# Nanobody mutations against a Xanthobacter KTSC domain-containing protein

Target, a KTSC domain-containing protein from Xanthobacter: MNALAQPIVPAAEVSATDDVLIHVRFAPNADIFTIDRLPEGQSGKAWFEHLYANASSYYRTFANGRGFFRIPASVFATL

Starting nanobody, numbered sequentially along its chain: QVQLVETGGGLVQAGGSLRLSCAASGNISRFYDMGWYRQAPGKQRELVAAISSGGSTFYADSVQGRFTISRDNAKNAVYLQMNSLTPEDTAVYFCNADEFVYTGTGELYEYWGQGTQVTVSS

This is the structural model for those sequences.
């Protein structure tokens, strides 16, 4: 019995999270300095408020105005 | 291990200019942002300028229009061009870099240089 040669397939990637990461940095005056995935034409404040209203359970904070959302992709798709 | 190496501090007359440089070394993946803080005697350390990995910038009101932050991503380095210096700019200036590690729950590591003295004489 002969085994057929298989094409070389790249090593299976380690299962990657499907989470969407959205970094947030507030300036000392509480304005948004930067926020990831900002929709065109929308302010950083409006985007943050939308994310927080709909995904606050995924929000984590660090010191000095830093934080991030880590949102499952299926959840992010509904936002 | 990431190390931040700062250069460019010194003594300068009021109205003069200095350019600070900070290069990150060691094993880094990608900085989320980099920046400069300063601390004058008896005061808290304050953010002077920051630049994100995407190139967005922030400046403290006291330096807006006089200081320019820039970043060389290939060298993991940040620069601060300081123009129109006044004695009020006298401080120890610290380079800072943030590294966000995506594995696990998401972690932020902060890296700091040892600081460089900037002295502006009248």
């Amino acid at each position: 019995m002969n085994a057929l040669a298989q094409p070389i397939v790249p090593a299976a990637e380690v299962s990657a999270t499907d989470d969407v990461l959205i970094h947030v940095r507030f300036a000392p005056n509480a304005d948004i300095f930067t926020i990831d995935r900002l929709p065109e034409g929308q302010s950083g404040k409006a985007w943050f408020e939308h994310l927080y209203a709909n995904a606050s359970s995924y929000y984590r904070t660090f010191a000095n105005g830093r934080g991030f959302f880590r949102i499952p992709a299926s959840v992010f798709a509904t936002l | 291990q990431v190390q931040l190496v700062e250069t460019g501090g010194g003594l300068v007359q009021a109205g003069g200019s200095l350019r600070l440089s900070c290069a990150a070394s060691g094993n880094i993946s990608r900085f989320y942002d980099m920046g400069w803080y300063r601390q004058a005697p008896g005061k808290q350390r304050e953010l002077v300028a920051a630049i994100s990995s995407g190139g967005s910038t922030f400046y403290a009101d006291s330096v807006q229009g006089r200081f320019t932050i820039s970043r060389d991503n290939a060298k993991n380095a940040v620069y601060l061009q300081m123009n129109s210096l006044t004695p009020e700019d006298t401080a120890v200036y610290f380079c800072n870099a943030d590294e966000f590690v995506y594995t696990g729950t998401g972690e932020l590591y902060e890296y700091w240089g040892q600081g460089t003295q900037v002295t502006v004489s009248s």

All structures and effects on binding described here were predicted by computer, not measured.

## CDR1 and CDR2 along the target's strands

The first mutant, F58->Y with T105->S, was predicted to strengthen binding and became the baseline. In CDR2, Y58 lay against target A27, P28 and F33, as phenylalanine had. In CDR3, residue 105 still only grazed target F68 and R70. These unchanged contacts did not explain the gain.

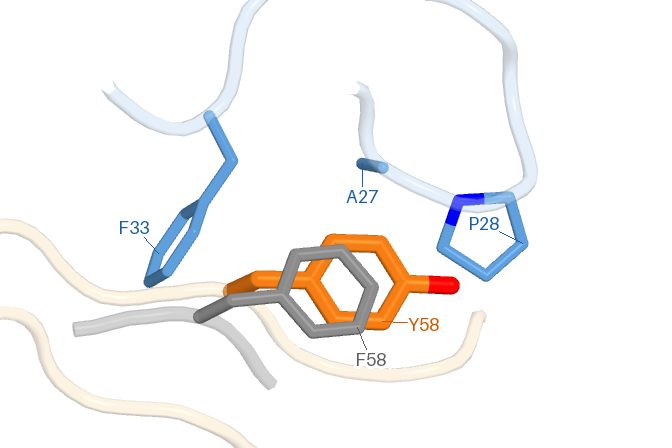
F58->Y beside target A27, P28 and F33, with the old side chain gray, the new one orange and target residues blue. The close-ups each come from a single predicted structure, whose polar contacts are dashed; some don't hold up in repeat predictions, and the text doesn't count them.

Adding Y32->K and I51->M improved predicted binding, and both were carried forward. In CDR1, K32 kept contact with target H23, gave up T34 and replaced a hydrogen bond to D36 with a salt bridge. Charge pairing plausibly helped, although M51, still on the fringe of target F33, may have contributed.

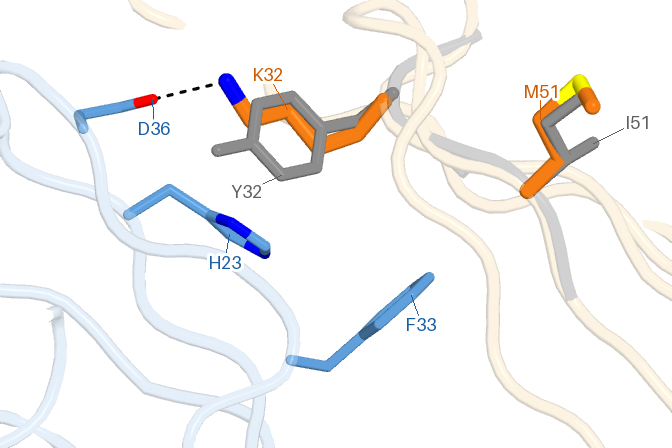
Y32->K and I51->M with target H23, F33 and D36.

## CDR3 and the target's charged residues

Y102->N with S105->I came out far behind in the prediction. Binder Y102 had rested on target L21 and D36, hydrogen-bonding to the latter, whereas the shorter asparagine reached only L21. New backbone hydrogen bonds from binder G104 and I105 to target R70 apparently could not compensate.

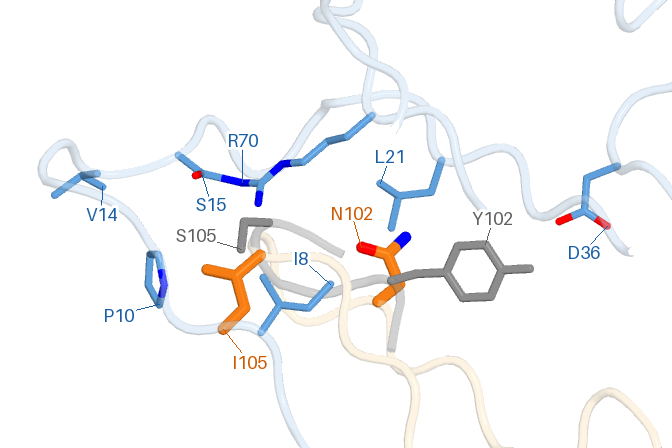
Y102->N and S105->I with target residues including L21, D36 and R70.

D33->P with S105->D sharply reduced predicted binding, and the nanobody could not be placed reliably. Binder D33 had touched target F33 and formed a salt bridge with R25. Proline cannot supply that charge and restricts the backbone, but its effect was not separated from that of the new acid at 105.

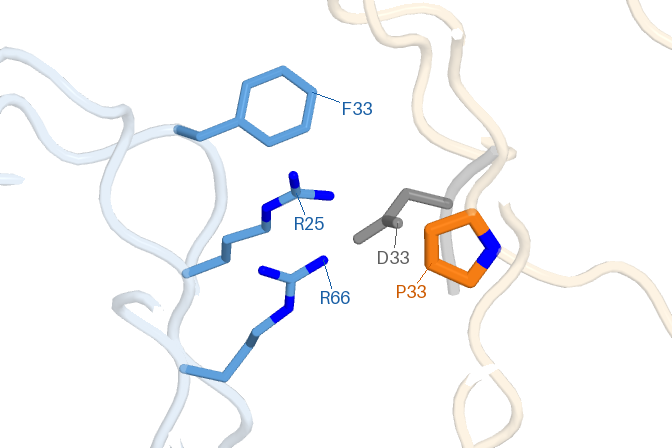
D33->P overlaid on the baseline complex, with target R25, F33 and R66.

D33->Q with D98->W was predicted to weaken binding greatly, leaving no dependable binding arrangement. The two binder aspartates had paired with target R25 and R66, respectively. Removing both charges probably left those arginines poorly matched, and tryptophan added considerable bulk.

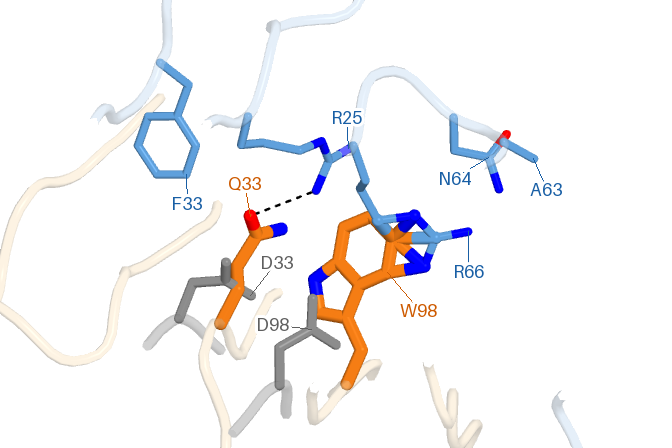
D33->Q and D98->W with target residues including R25, F33 and R66.

## Around target F33 and F62

The mutant carrying S52->G and N96->G fell far behind in the prediction. Binder residue 52 lost most of its contact with target F33, and residue 96 its faint contact with R66. The nanobody shifted, separating its Y102 from target D36. Two glycines may have made the loops too flexible.

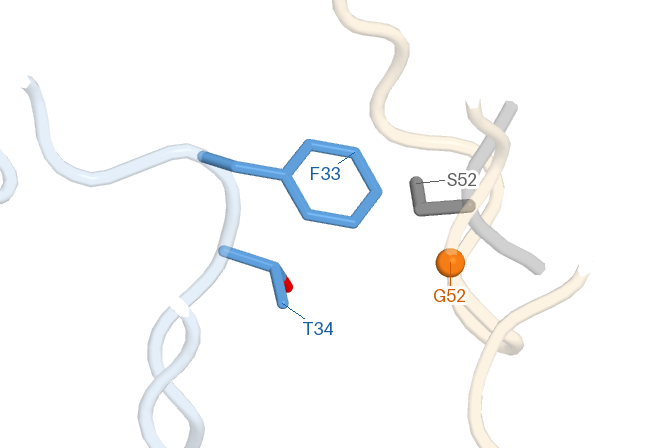
S52->G beside target F33 and T34.

With G106->K and E107->Q, predicted binding dropped steeply, and no trustworthy placement emerged. Binder G106 had only brushed target L21, F62 and F68, and E107 had only brushed F62. The loop became more positive, but such slight contacts offered little explanation.

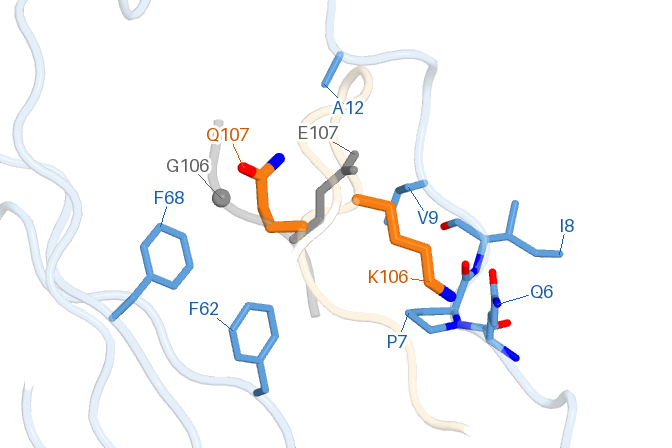
G106->K and E107->Q overlaid on the baseline complex, with target residues including I8, F62 and F68.

Y58->I with Y109->F greatly weakened predicted binding and left the nanobody's position uncertain. Binder Y58 had covered target A27, P28 and F33, while Y109 had no lasting contact. Exchanging the broad ring at 58 for a branched side chain was the likelier cause, though it was not tested alone.

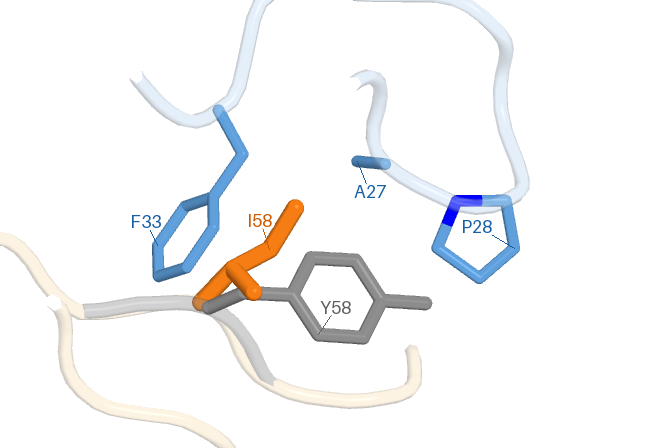
Y58->I overlaid on the baseline complex, with target A27, P28 and F33.

S52->A with V101->I came out ahead in the prediction and became the new baseline. Binder A52 sat against target F33 as serine had, and residue 101 remained at the edge of target L21. Both mutations added nonpolar character, which may have suited these hydrophobic neighbours.

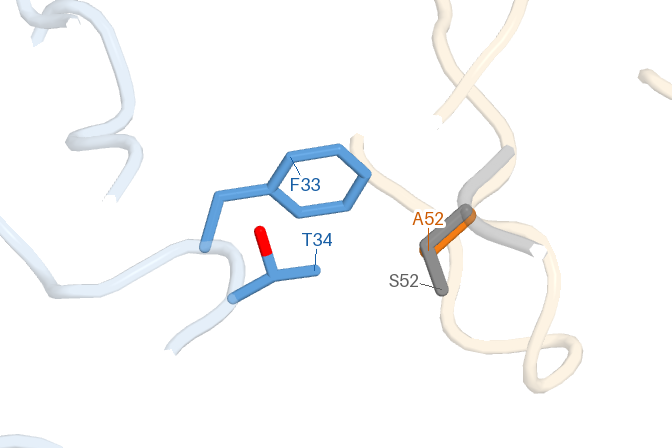
S52->A beside target F33 and T34.

Predicted binding was much reduced by A50->Q with Y102->K. Binder Q50 still met target F33, but K102 lost target D36 and scarcely reached L21. The nanobody moved, breaking the hydrogen bond from its Y37 to target R66. Either the larger polar residue at 50 or the missing ring at 102 could have been responsible.

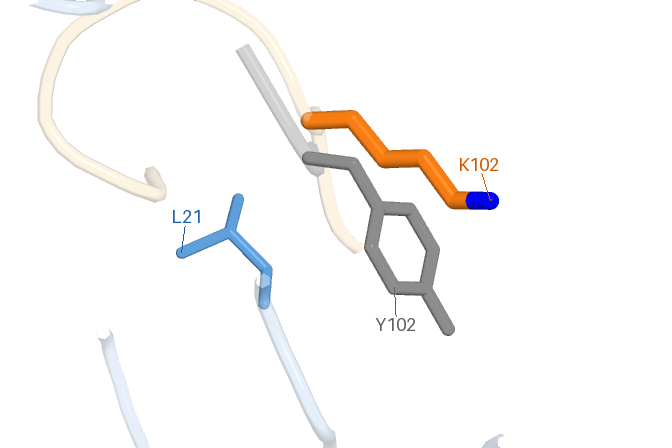
Y102->K beside target L21.

M51->K with E107->L was predicted to weaken binding. Both binder positions stayed peripheral, 51 near target F33 and 107 near F62, while binder S56 gained contact with F33. Nothing in these contacts accounted for the loss.

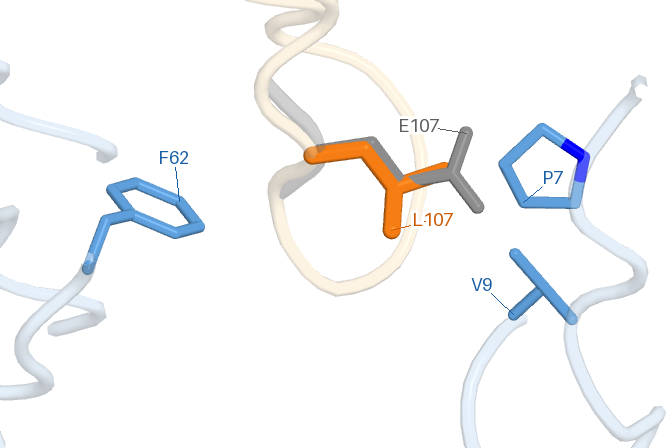
E107->L with target P7, V9 and F62.

## CDR3 across target L21, F62 and R66

D98->S with G106->K left predicted binding about unchanged, so the baseline was retained. Binder S98 traded salt bridges to target R25 and R66 for a hydrogen bond to R66. In a shifted arrangement, K106 lay on target L21 and hydrogen-bonded to A16's backbone and, through its own backbone, to R70. Gains may have balanced losses, and lysine at 106 was evidently tolerable in this combination.

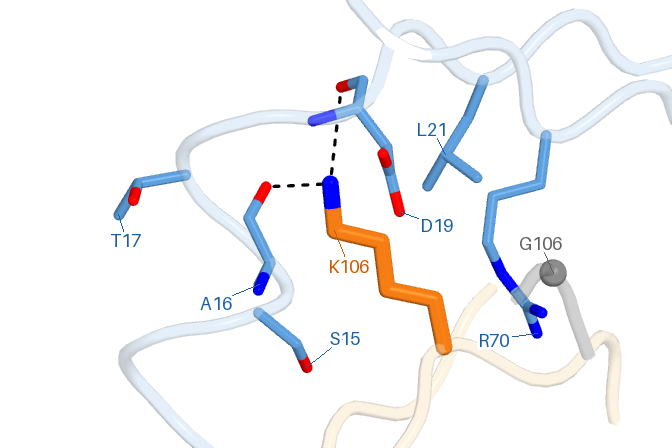
G106->K with target residues including A16, L21 and R70.

G106->D with E107->D finished far behind in the prediction. Both binder residues left the vicinity of target F62 for R60, with which D107 formed a salt bridge. As the nanobody moved, its Y37, D98 and F100 lost target R66, R25 and F62, respectively. The new charge pair seemed a poor exchange.

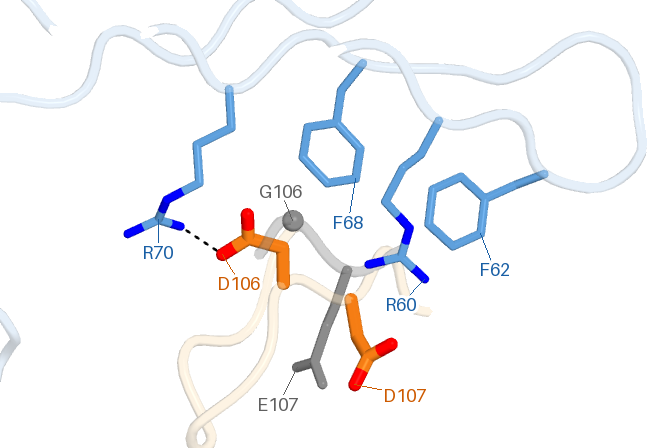
G106->D and E107->D with target R60, F62, F68 and R70.

Y102->I with G104->D reduced predicted binding. Binder I102 kept target L21 but lost D36, while D104 met target A16 and made a backbone hydrogen bond to R70. The nanobody also shifted. Isoleucine offered a nonpolar surface, but presumably missed the reach and hydroxyl of tyrosine.

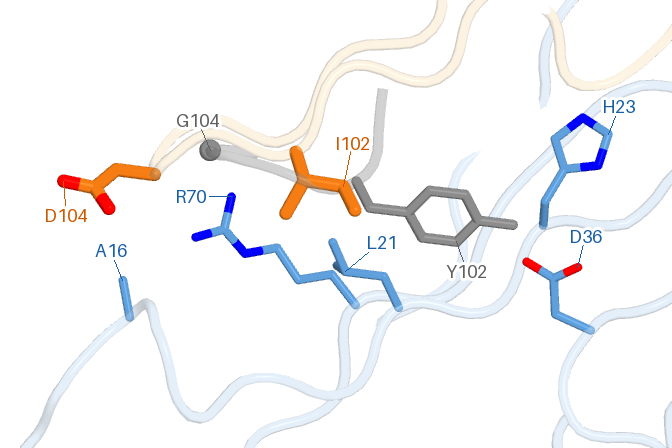
Y102->I and G104->D with target residues including A16, L21, D36 and R70.

D98->Q with E107->D was predicted to weaken binding severely. Binder Q98 made hydrogen bonds to target H23 and R66 in place of the salt bridges, and D107 made no lasting contact. Binder F100 lost target H23, suggesting that glutamine, longer than the serine tolerated earlier, intruded on its site.

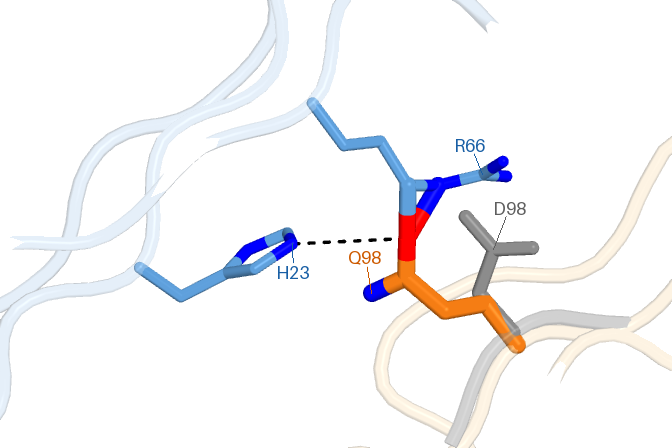
D98->Q beside target H23 and R66.

F100->Y with G104->S caused a large fall in predicted binding. Binder F100 had nestled among target L21, H23, F62 and F68, but tyrosine kept only L21 in a shifted complex. Residue 104 lost its glancing contact with target L21. The added hydroxyl at 100 may have fitted poorly in this largely nonpolar patch.

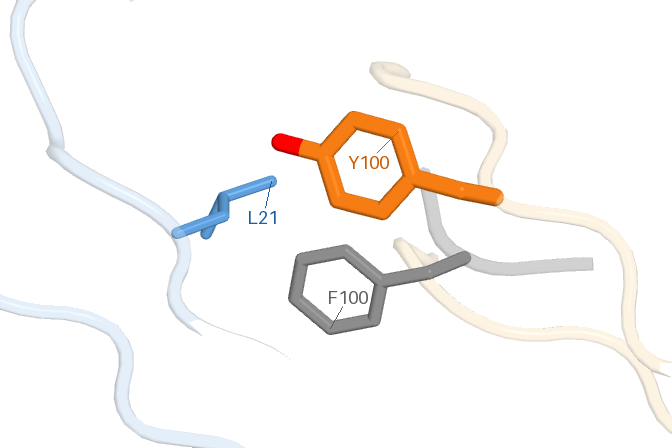
F100->Y beside target L21.

M51->I with L108->I came out far behind in the prediction. Residue 51 still skimmed target F33, and I108 kept target F62 and R66. However, binder F100 lost target L21 and F62, and Y37 lost its bond to R66. Different branching at 108 may have disturbed its neighbours, although the reversion at 51 could also have mattered.

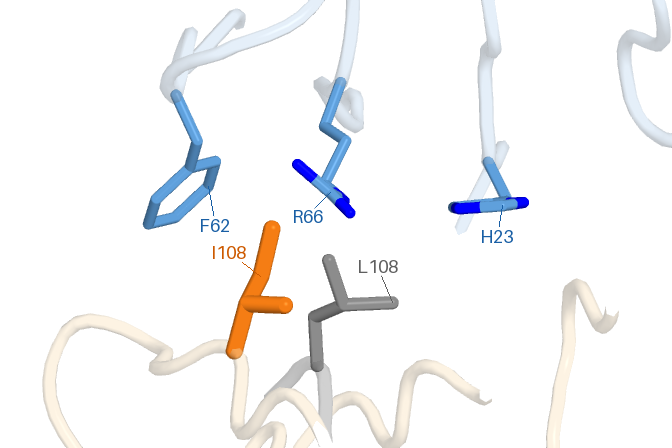
L108->I with target H23, F62 and R66.

## The whole interface

The best design carried Y32->K, I51->M, S52->A, F58->Y, V101->I and T105->S. Its predicted binding was far better than that of the starting nanobody, with moderate confidence in the modelled interface.

Final sequence: QVQLVETGGGLVQAGGSLRLSCAASGNISRFKDMGWYRQAPGKQRELVAAMASGGSTYYADSVQGRFTISRDNAKNAVYLQMNSLTPEDTAVYFCNADEFIYTGSGELYEYWGQGTQVTVSS

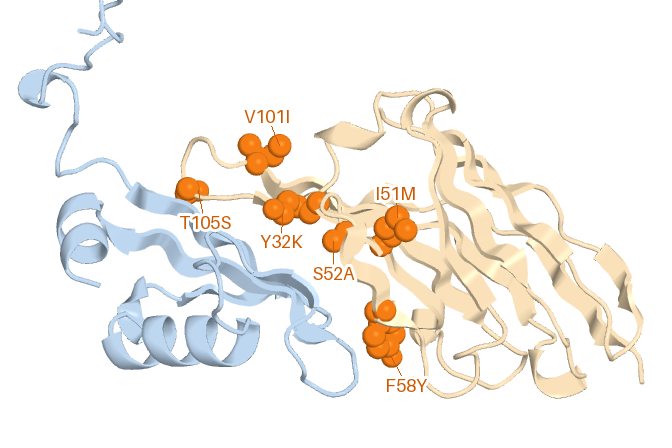
The final complex, with the target pale blue, the binder pale orange and side chains that differ from the start as orange spheres.

Because mutations came in pairs, the preferences of single positions remained inferences. The predictions favored complementary charges: binder D33 and D98 facing target R25 and R66, supported by hydrogen bonds from Y37, and binder K32 facing target D36. Around target F33 and P28, they favored small nonpolar residues at binder 50 and 52 and an aromatic ring at 58, with the unvaried L47 alongside. In CDR3, they favored phenylalanine at 100 on the hydrophobic patch, tyrosine at 102 spanning target L21 and D36, and leucine at 108 against target F62 and R66.

The predictions argued against removing the acid at binder 33, losing the rings at 58 or 102, or introducing glycines at 52 and 96. Even conservative swaps at 100 and 108 accompanied large losses, and new peripheral contacts brought no net gain when central ones were given up.